# A nanobody against an Asl1-like glycosyl hydrolase domain

A tryptophan, the bulkiest of side chains, lay on a strand within the site studied here. It belonged to the target, an Asl1-like glycosyl hydrolase catalytic domain-containing protein from Boletales. The binder was a nanobody, and both chains were numbered sequentially, without antibody conventions.

Target: MLWGYDQISDFQNLVVKGYANYVLGMNEPNEPSQSNMSPQDGAQLWQQYINPLKDQGYYLVSPACTNDQAGLDWMASFFEACTGCQVDAIAFHFYSNDAQAFITYATQLYNTYGKNIWVTEFADQNFSGTGGQDSLDQVYAFAATVTEFVDNTSWMEVAFPFGVMSDLQGVNTANALLDSNDQPTSLAYNYFG

Starting nanobody: QVQLQESGGGLVQAGGSLRLSCAASGTFPRIFEMGWYRQAPGKEREFVATILRKGRTNYADSVKGRFTISRDNAKNTVYLQMNSLKPEDTAVYYCAVRLSPYDLPGYWGQGTQVTVSS

A model of the two together, with the target as the first chain:
């Protein structure tokens, strides 16, 4: 995955060795605390370094924006600026406690771009500022709804949950996929089983 | 962690077929990507084929049309059907898996020898 210009040389070395058969685009380029790229800079980077990889047989996965209007606007501007760019799948990150919103947002992107969807990061996380975080039982219900949708929807190609780590970095700890002994939680078996 | 066991290798005449299998076991049964790589004596290990959990495949140009990768998610097993084998397909074939879309293949089998005689 390419996060910005400072990783281009390492990225090119890995691609030359053929260790992957797909390329993940920029990580949350619309987010100031992440890659923090303009759509125009993202389009130039794609045109120069990522788009040529399609001719080498790579499957190109879009930048993964946040699941909000800023993410939608960034992606729209990216595609406007990225004339002639090849993108095989649309990626995004999803953080919300509303499993129906996951379904709605993924469906909106599929209807907009007509490409398979890769949710490369998601968790049950309430960012509204009210109502607190979901209980463990509610997180399990979220997981069941999301997993059922993904399993039954052909264009939902990838959905990878956040939480394969000991420190969830402020995300609701009920999402933990590893316990204190670095072993899978019951939730991990629900997602990965 | 994840343990991989290959089987199905052997000696076959050119034009023949083999079917390789690789069963994955361990603490992460729902594997993101499974694949086959090969290494001939004195050469670097090279990509052969990969398959994602939902079935998206990718093949090296040298094997397209001759090799078919498939997986059985219930058994966590990946298969490589190798048809129209050529002497240049002779190599040790390795099964490999990725647990995450962010990682390179991190778990490898011990390999199974495929020898194609002319």
């Amino acid at each position: 995955m390419l996060w910005g210009y400072d990783q281009i040389s390492d990225f090119q070395n890995l691609v030359v060795k053929g260790y992957a058969n797909y390329v993940l685009g920029m990580n949350e380029p619309n987010e100031p605390s992440q890659s923090n790229m303009s759509p125009q800079d993202g389009a130039q980077l794609w045109q120069q370094y990522i788009n040529p990889l399609k001719d080498q047989g790579y499957y190109l996965v879009s930048p993964a924006c946040t699941n909000d209007q800023a993410g939608l606007d960034w992606m729209a501007s990216f595609f406007e600026a990225c004339t002639g760019c090849q993108v095989d799948a649309i990626a995004f990150h999803f953080y919300s406690n509303d499993a129906q919103a996951f379904i709605t947002y993924a469906t909106q992107l599929y209807n907009t771009y007509g490409k398979n969807i890769w949710v490369t990061e998601f968790a049950d996380q309430n960012f509204s500022g009210t109502g607190g975080q979901d209980s463990l039982d509610q997180v399990y219900a979220f997981a069941a709804t999301v997993t059922e949708f993904v399993d039954n929807t052909s264009w939902m190609e990838v959905a990878f949950p956040f939480g394969v780590m000991s420190d969830l970095q402020g995300v609701n700890t009920a999402n933990a996929l590893l316990d204190s002994n670095d072993q899978p939680t019951s939730l991990a078996y629900n997602y990965f089983g | 962690q994840v343990q991989l066991q290959e089987s199905g290798g052997g000696l076959v005449q050119a034009g023949g077929s083999l079917r390789l299998s690789c069963a994955a076991s361990g603490t992460f049964p729902r594997i993101f990507e499974m694949g086959w790589y090969r290494q001939a004596p004195g050469k670097e290990r090279e990509f052969v084929a990969t398959i994602l959990r939902k079935g998206r495949t990718n093949y090296a140009d040298s094997v397209k049309g001759r090799f078919t990768i498939s997986r059985d998610n219930a058994k966590n097993t990946v298969y490589l059907q190798m048809n129209s084998l050529k002497p240049e397909d002779t190599a040790v074939y390795y099964c490999a898996v990725r647990l995450s879309p962010y990682d390179l293949p991190g778990y490898w089998g011990q390999g199974t020898q495929v020898t194609v005689s002319s």

The structures and all effects on binding were computed, not measured. Each round applied substitutions to the parent, the best design so far.

The tryptophan, W118, shared the target's strands with Y22, L24, V158 and F160. The nanobody's CDR3 loop initially lay against Y22, L24 and F160, its CDR2 reached toward target E157, and its CDR1 met target P184 and F192.

## CDR3 and the target's strands

Round 1. As far as binding the target went, S100N/P101L was predicted to be neutral. Binder P101 had rested on target F160, and the larger leucine also reached Y22, L24, W118 and T120. However, N100 barely kept the serine's contact with F160, and binder Y102 lost a hydrogen bond and packing with target T120. The gains and losses may have cancelled. The parent stayed.

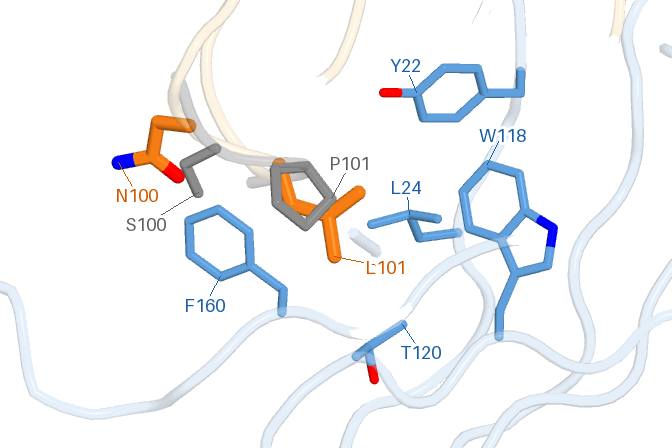
P101L and S100N near target Y22, L24, W118, T120 and F160, with old side chains gray, new ones orange and target residues blue. Each close-up shows one of several predicted models, with close polar atoms joined by dashes; the text goes by what most predictions agree on, which may be fewer bonds.

Round 2 brought R30L/T50S/Y102I, and predicted binding held. Binder R30 gave up its salt bridge to target D151, while the leucine lay against F160 and F192. S50 lost the threonine's hydrogen bond to target N21. Y102 had packed against target M1, L24 and T120 and hydrogen-bonded to H93 and T120, whereas isoleucine only grazed M1 and L24. New CDR1 packing perhaps compensated, but the variant was not kept.

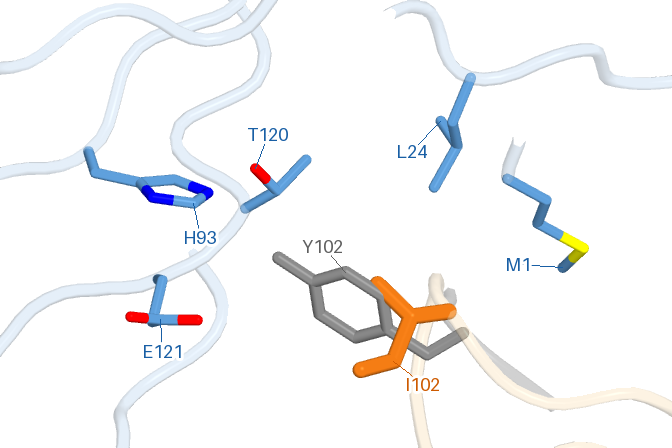
Y102I beside target M1, L24, H93, T120 and E121.

Round 3. T27E/R98T/S100D probably made no difference to predicted binding. E27 left the threonine's place on target P184, T98 lost the arginine's hydrogen bond and packing with Y22, and D100 stayed on F160. Meanwhile, binder Y37 picked up target Y19. The T27 and R98 contacts seemed dispensable in this combination, and the parent remained.

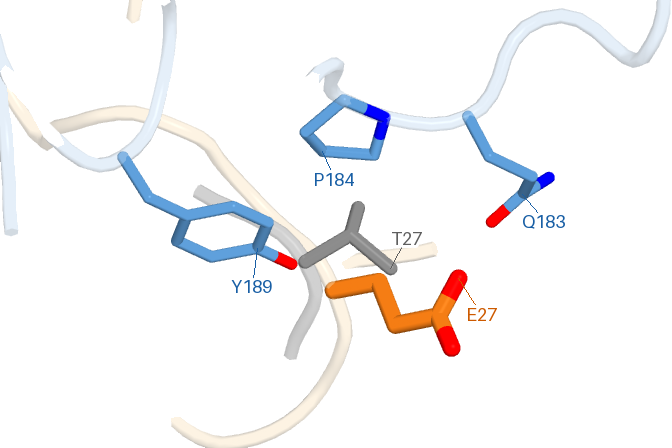
T27E near target Q183, P184 and Y189.

## The polar contacts of CDR2 and CDR3

Round 4. For R56N/Y102N, the modelled interaction was likely far worse than the parent's, and the variant was dropped. No reliable pose emerged. Binder R56 had formed a salt bridge with target E157 and a hydrogen bond with Y59. Asparagine is too short and uncharged to copy that arginine, and it also lacks the ring that Y102 laid against target M1 and L24. Either loss could have contributed.

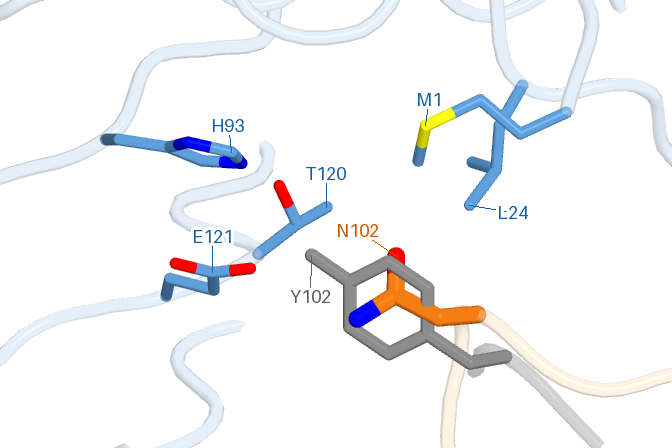
Y102N with target M1, L24, H93, T120 and E121.

Round 5. The R56V/R98F variant, built from the parent, was predicted to be the weaker binder and was set aside. V56 still touched target Y59 and E157, but without the hydrogen bond or salt bridge. F98 lost target Y22 and only brushed Y19. Since losing R98 had been tolerated in round 3, suspicion fell more on position 56.

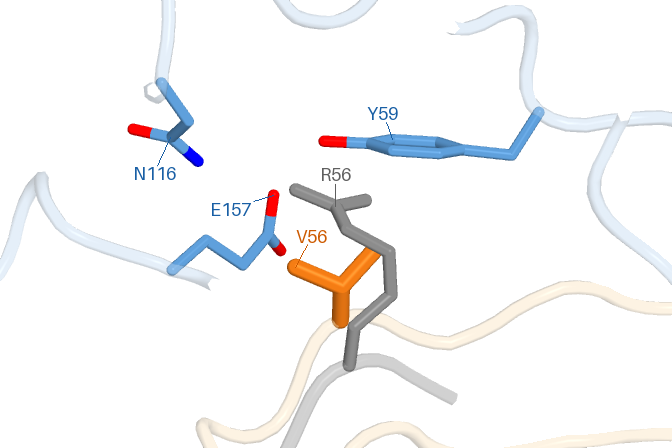
R56V beside target Y59, N116 and E157.

Round 6. For target binding, T50V/K54S/Y102L was predicted to be severely detrimental, so the parent stood. The complex could not be placed with confidence. Binder K54 had hydrogen-bonded to the backbone of target V150, T153 and M156, a natural use of lysine's long reach and charged tip. Serine could hardly span that distance. Positions 50 and 102 had tolerated other replacements in round 2, which pointed to K54 without proving it responsible.

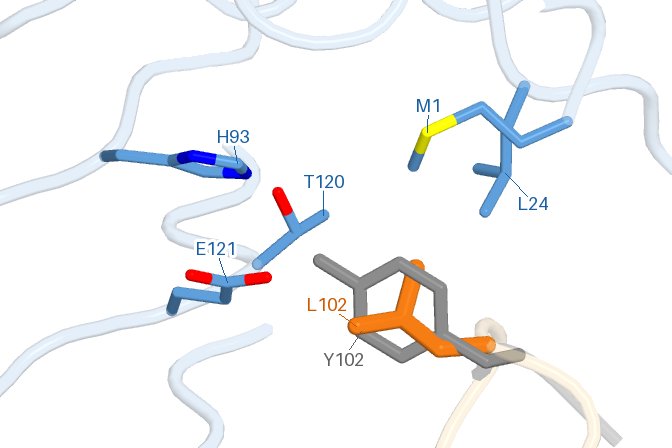
Y102L near target M1, L24, H93, T120 and E121.

Round 7 tested T27S/F28Y/K54R, and computed binding was about unchanged. R54 kept the backbone hydrogen bonds to target V150 and M156, lost the one to T153, and added a salt bridge to D151. Another long, positive side chain could apparently do the lysine's job. S27 left target P184 and Y28 scarcely touched it. The parent was retained.

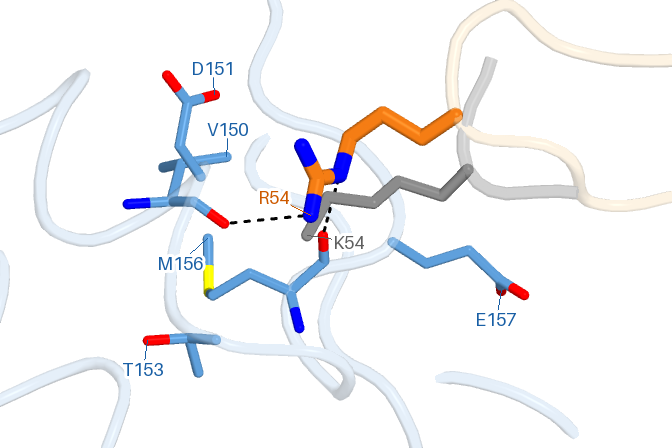
K54R among target V150, D151, T153, M156 and E157.

## CDR1 and the neighbouring loops

Round 8. P29L/R53Y/D103E probably improved predicted binding. Binder P29 had only skimmed target Y189, F192 and G193, whereas leucine settled against V164 and F192, a nonpolar pair well suited to it. Positions 53 and 103 made no lasting target contact before or after. L29 was therefore the likeliest source of the gain, although it was not tested alone. All three substitutions went into the new parent.

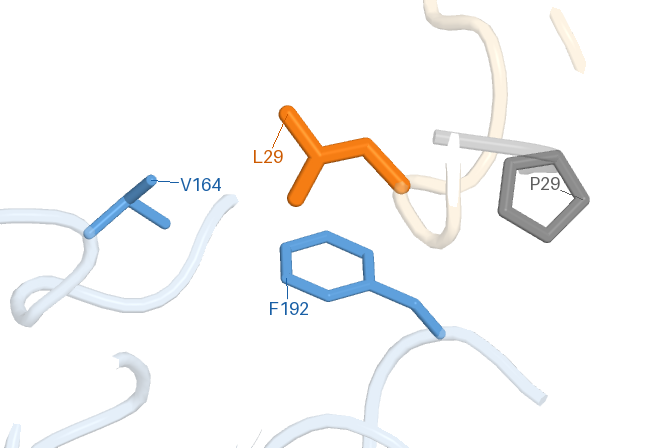
P29L against target V164 and F192, with the old binder laid onto the new pose.

Round 9. With L52D/N58S/S100T, the predicted interaction was likely much worse than the new parent's, and no dependable pose was found. Binder L52 had packed on target Y22 and W118. Aspartate would bring a negative charge to those rings, close to the acidic E157, a plausible penalty. N58's hydrogen bonds to the backbone of target N21 and G57 and S100's contact with F160 were also at stake. The variant was discarded.

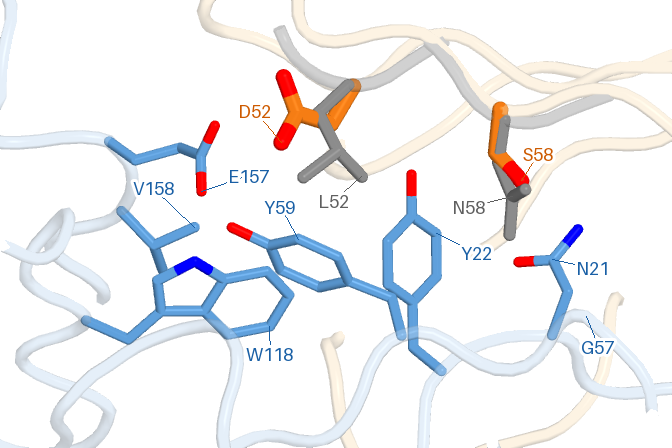
N58S and L52D near target N21, Y22, G57, W118 and E157, with the variant laid onto the earlier design's pose.

Round 10. Made from the same parent, R30I/F32P was expected to bind more weakly and was not kept. The pose shifted. Position 30 moved from target F192 to T147 and V150, and position 32 from W118 and V158 to A159, F160 and F192. Binder S100 lost target F160. Proline restricts the backbone and may have reshaped CDR1, so that new contacts came at the expense of old ones.

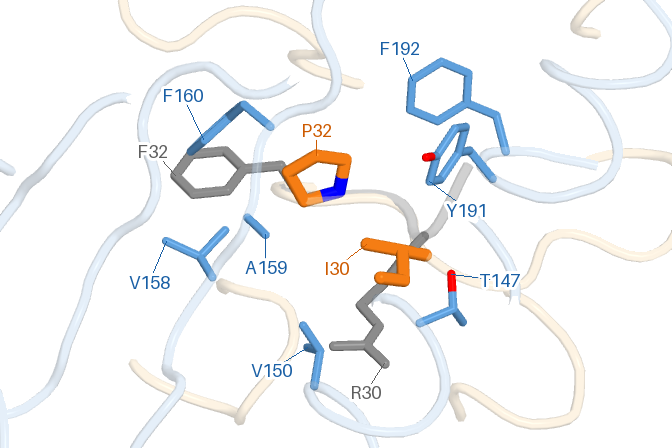
R30I and F32P near target T147, V150, F160 and F192, with the old binder laid onto the new pose.

## Around target Y22, T120 and E157

Round 11. In terms of predicted binding, R56Y/Y102R was strongly detrimental, and the parent stayed. Y56 lay on target Y59 and E157 but lacked the arginine's polar bonds. R102 gained a salt bridge to target E121 while giving up the tyrosine's hydrogen bonds to H93 and T120 and its packing on L24. The new salt bridge evidently did not make up for what the two positions lost.

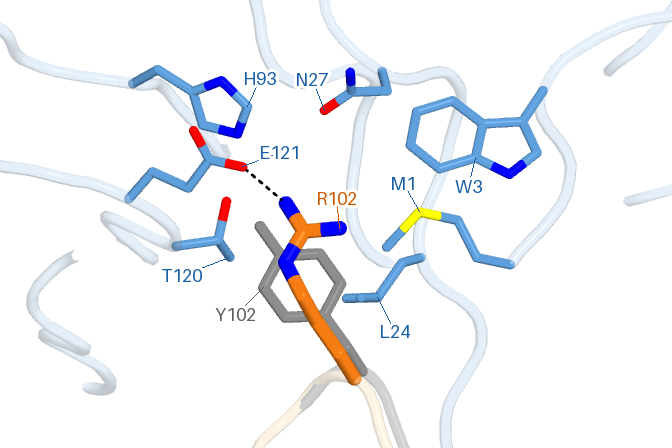
Y102R beside target M1, L24, H93, T120 and E121.

Round 12 introduced R30M/E33Y/P101V, and predicted binding worsened. M30 stayed on target F192, Y33 pressed on Y22 where glutamate had hardly reached, and V101 added L24, T120 and a backbone hydrogen bond to Y22. But the pose moved, binder Y102 lost its hydrogen bonds to target T120, and F28 left target F192. As in round 1, replacing P101 coincided with a disturbed Y102, suggesting that the proline helped position its neighbour. The variant was dropped.

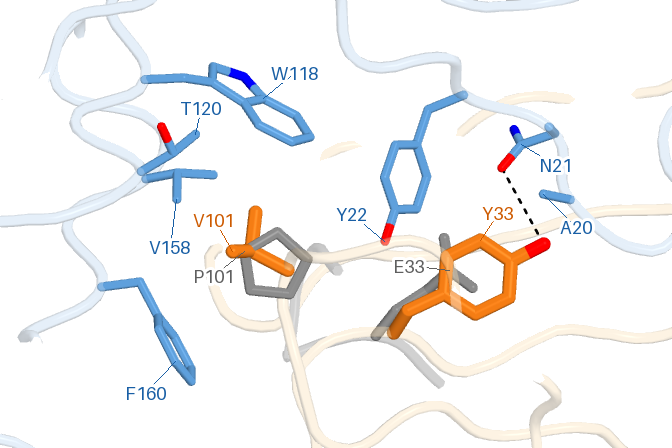
P101V and E33Y near target Y22, W118, T120 and F160.

Round 13. F32L/P105G probably strengthened binding in the model. Binder F32 had packed on target W118 and V158, and the smaller leucine took Y22 and V158. Position 105 barely met target Y19 as either proline or glycine. CDR2 also gained contacts: L52 with target E157, K54 with V150, and N58 through a hydrogen bond to N21. Less bulk at 32 may have let CDR2 settle, although a more flexible CDR3 could also have helped. This variant became the parent.

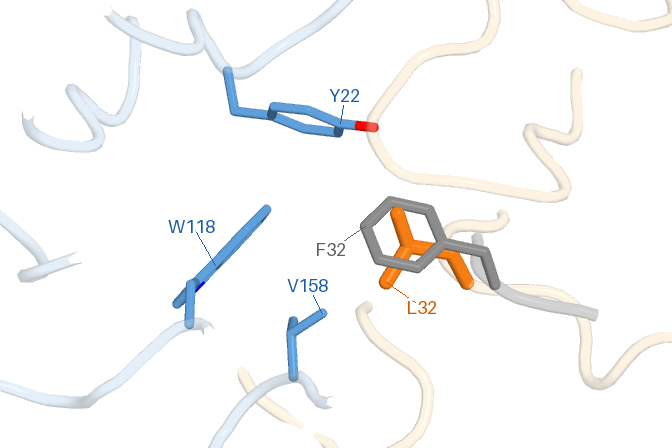
F32L with target Y22, W118 and V158.

Round 14. For R56F/N58T/G105Y, the computed interaction was likely worse than the parent's, so it was not adopted. F56 preserved packing on target Y59 and E157 but lost the salt bridge. T58 lost the asparagine's hydrogen bonds to target N21 and G57. Y105 added packing on target L14 and Y19, apparently too little to offset the missing polar bonds.

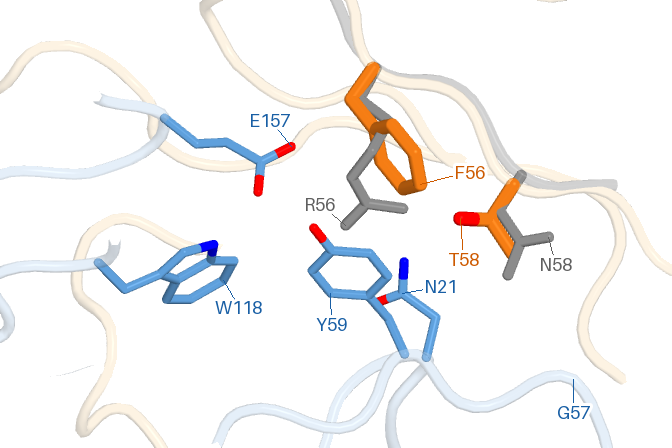
R56F and N58T near target N21, G57, Y59, W118 and E157.

## The nonpolar contacts of CDR1 and CDR2

Round 15. The F28R/S100H variant was predicted to bind far more weakly than its parent and was discarded. By now binder F28 sat among target L178, P184, A188 and F192. Arginine, poorly suited to such nonpolar surroundings, touched only Y189. H100 remained on target F160 but lost the backbone hydrogen bond from position 100 to Y22. Vacating the phenylalanine's site seemed the larger cost.

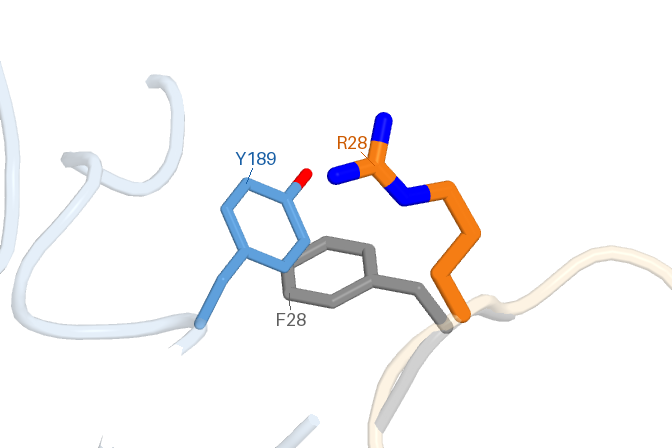
F28R beside target Y189, with the old binder laid onto the new pose.

Round 16. Where target binding was concerned, L52F/R98L/G105Y was predicted to be very detrimental, leaving the parent in place. F52 spread over target Y22, W118, V158 and F160, where leucine had met W118 and E157. L98 lost the arginine's hold on target A20 and Y22, and Y105 reached V164 and L178. The pose shifted, with binder F28 losing target L178 and A188, and L29 losing F192. The added bulk may have displaced CDR1.

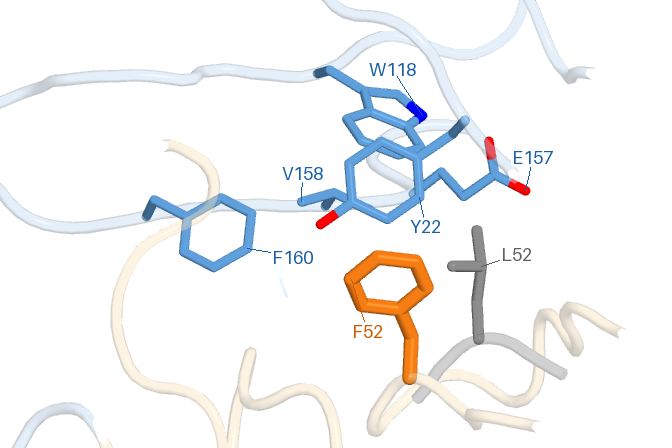
L52F among target Y22, W118, E157, V158 and F160.

Round 17 made F28L/L29I/L99N, and predicted binding fell sharply. L28 left the phenylalanine's site for target Y189, and I29 lost V164 and F192. N99 gave up only a faint contact with target F160, while binder N58 lost hydrogen bonds to target N21 and G57. Positions 28 and 29 both remained hydrophobic, so their shape seemed to matter too. The variant was not kept.

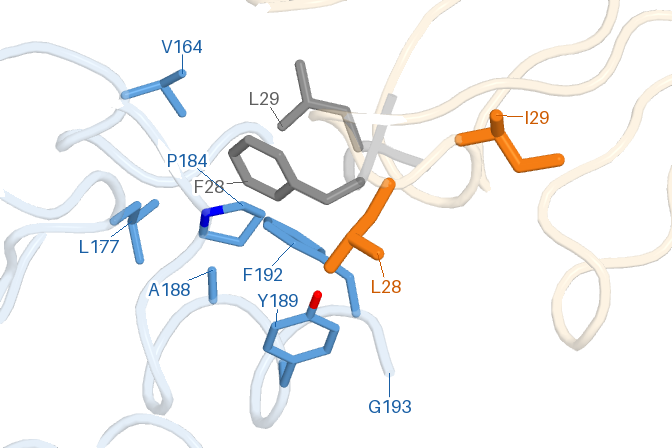
F28L and L29I near target V164, P184, A188, Y189 and F192.

## The interface as a whole

The best design came from round 13 and carried P29L/F32L/R53Y/D103E/P105G. It was predicted to bind far better than the starting nanobody, with moderate confidence in the modelled interface.

Final nanobody: QVQLQESGGGLVQAGGSLRLSCAASGTFLRILEMGWYRQAPGKEREFVATILYKGRTNYADSVKGRFTISRDNAKNTVYLQMNSLKPEDTAVYYCAVRLSPYELGGYWGQGTQVTVSS

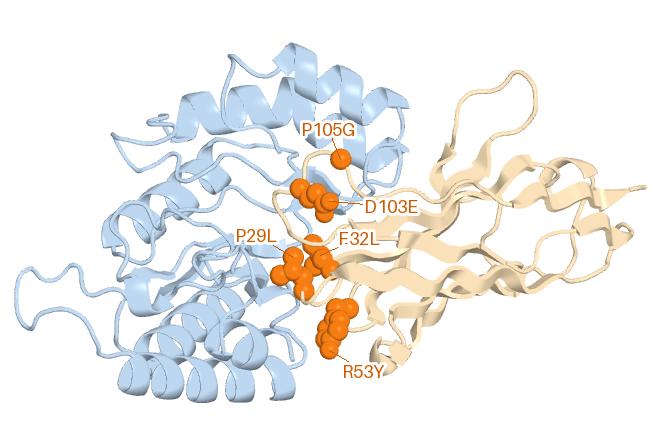
The final complex, with the target pale blue, the binder pale orange and the side chains that differ from the start as orange spheres.

Because substitutions always came in groups, preferences at single positions remained inferences. In CDR1, the predictions favored fitted nonpolar side chains: F28 among target L178, P184, A188 and F192, L29 on V164 and F192, and L32 on Y22 and V158.

In CDR2, they favored L52 against target W118, lysine or arginine at 54 for the backbone around V150 and M156, R56 for E157, and N58 for N21 and G57. Every variant that replaced R56 fared worse. In CDR3, they favored P101 on target F160 and Y102 bonding to H93 and T120, although one variant tolerated isoleucine at 102.

The predictions disfavored charge at binder positions 28 and 52, a short side chain at 54, an uncharged one at 56, proline at 32, and extra bulk that gained local contacts while shifting the rest of the binder.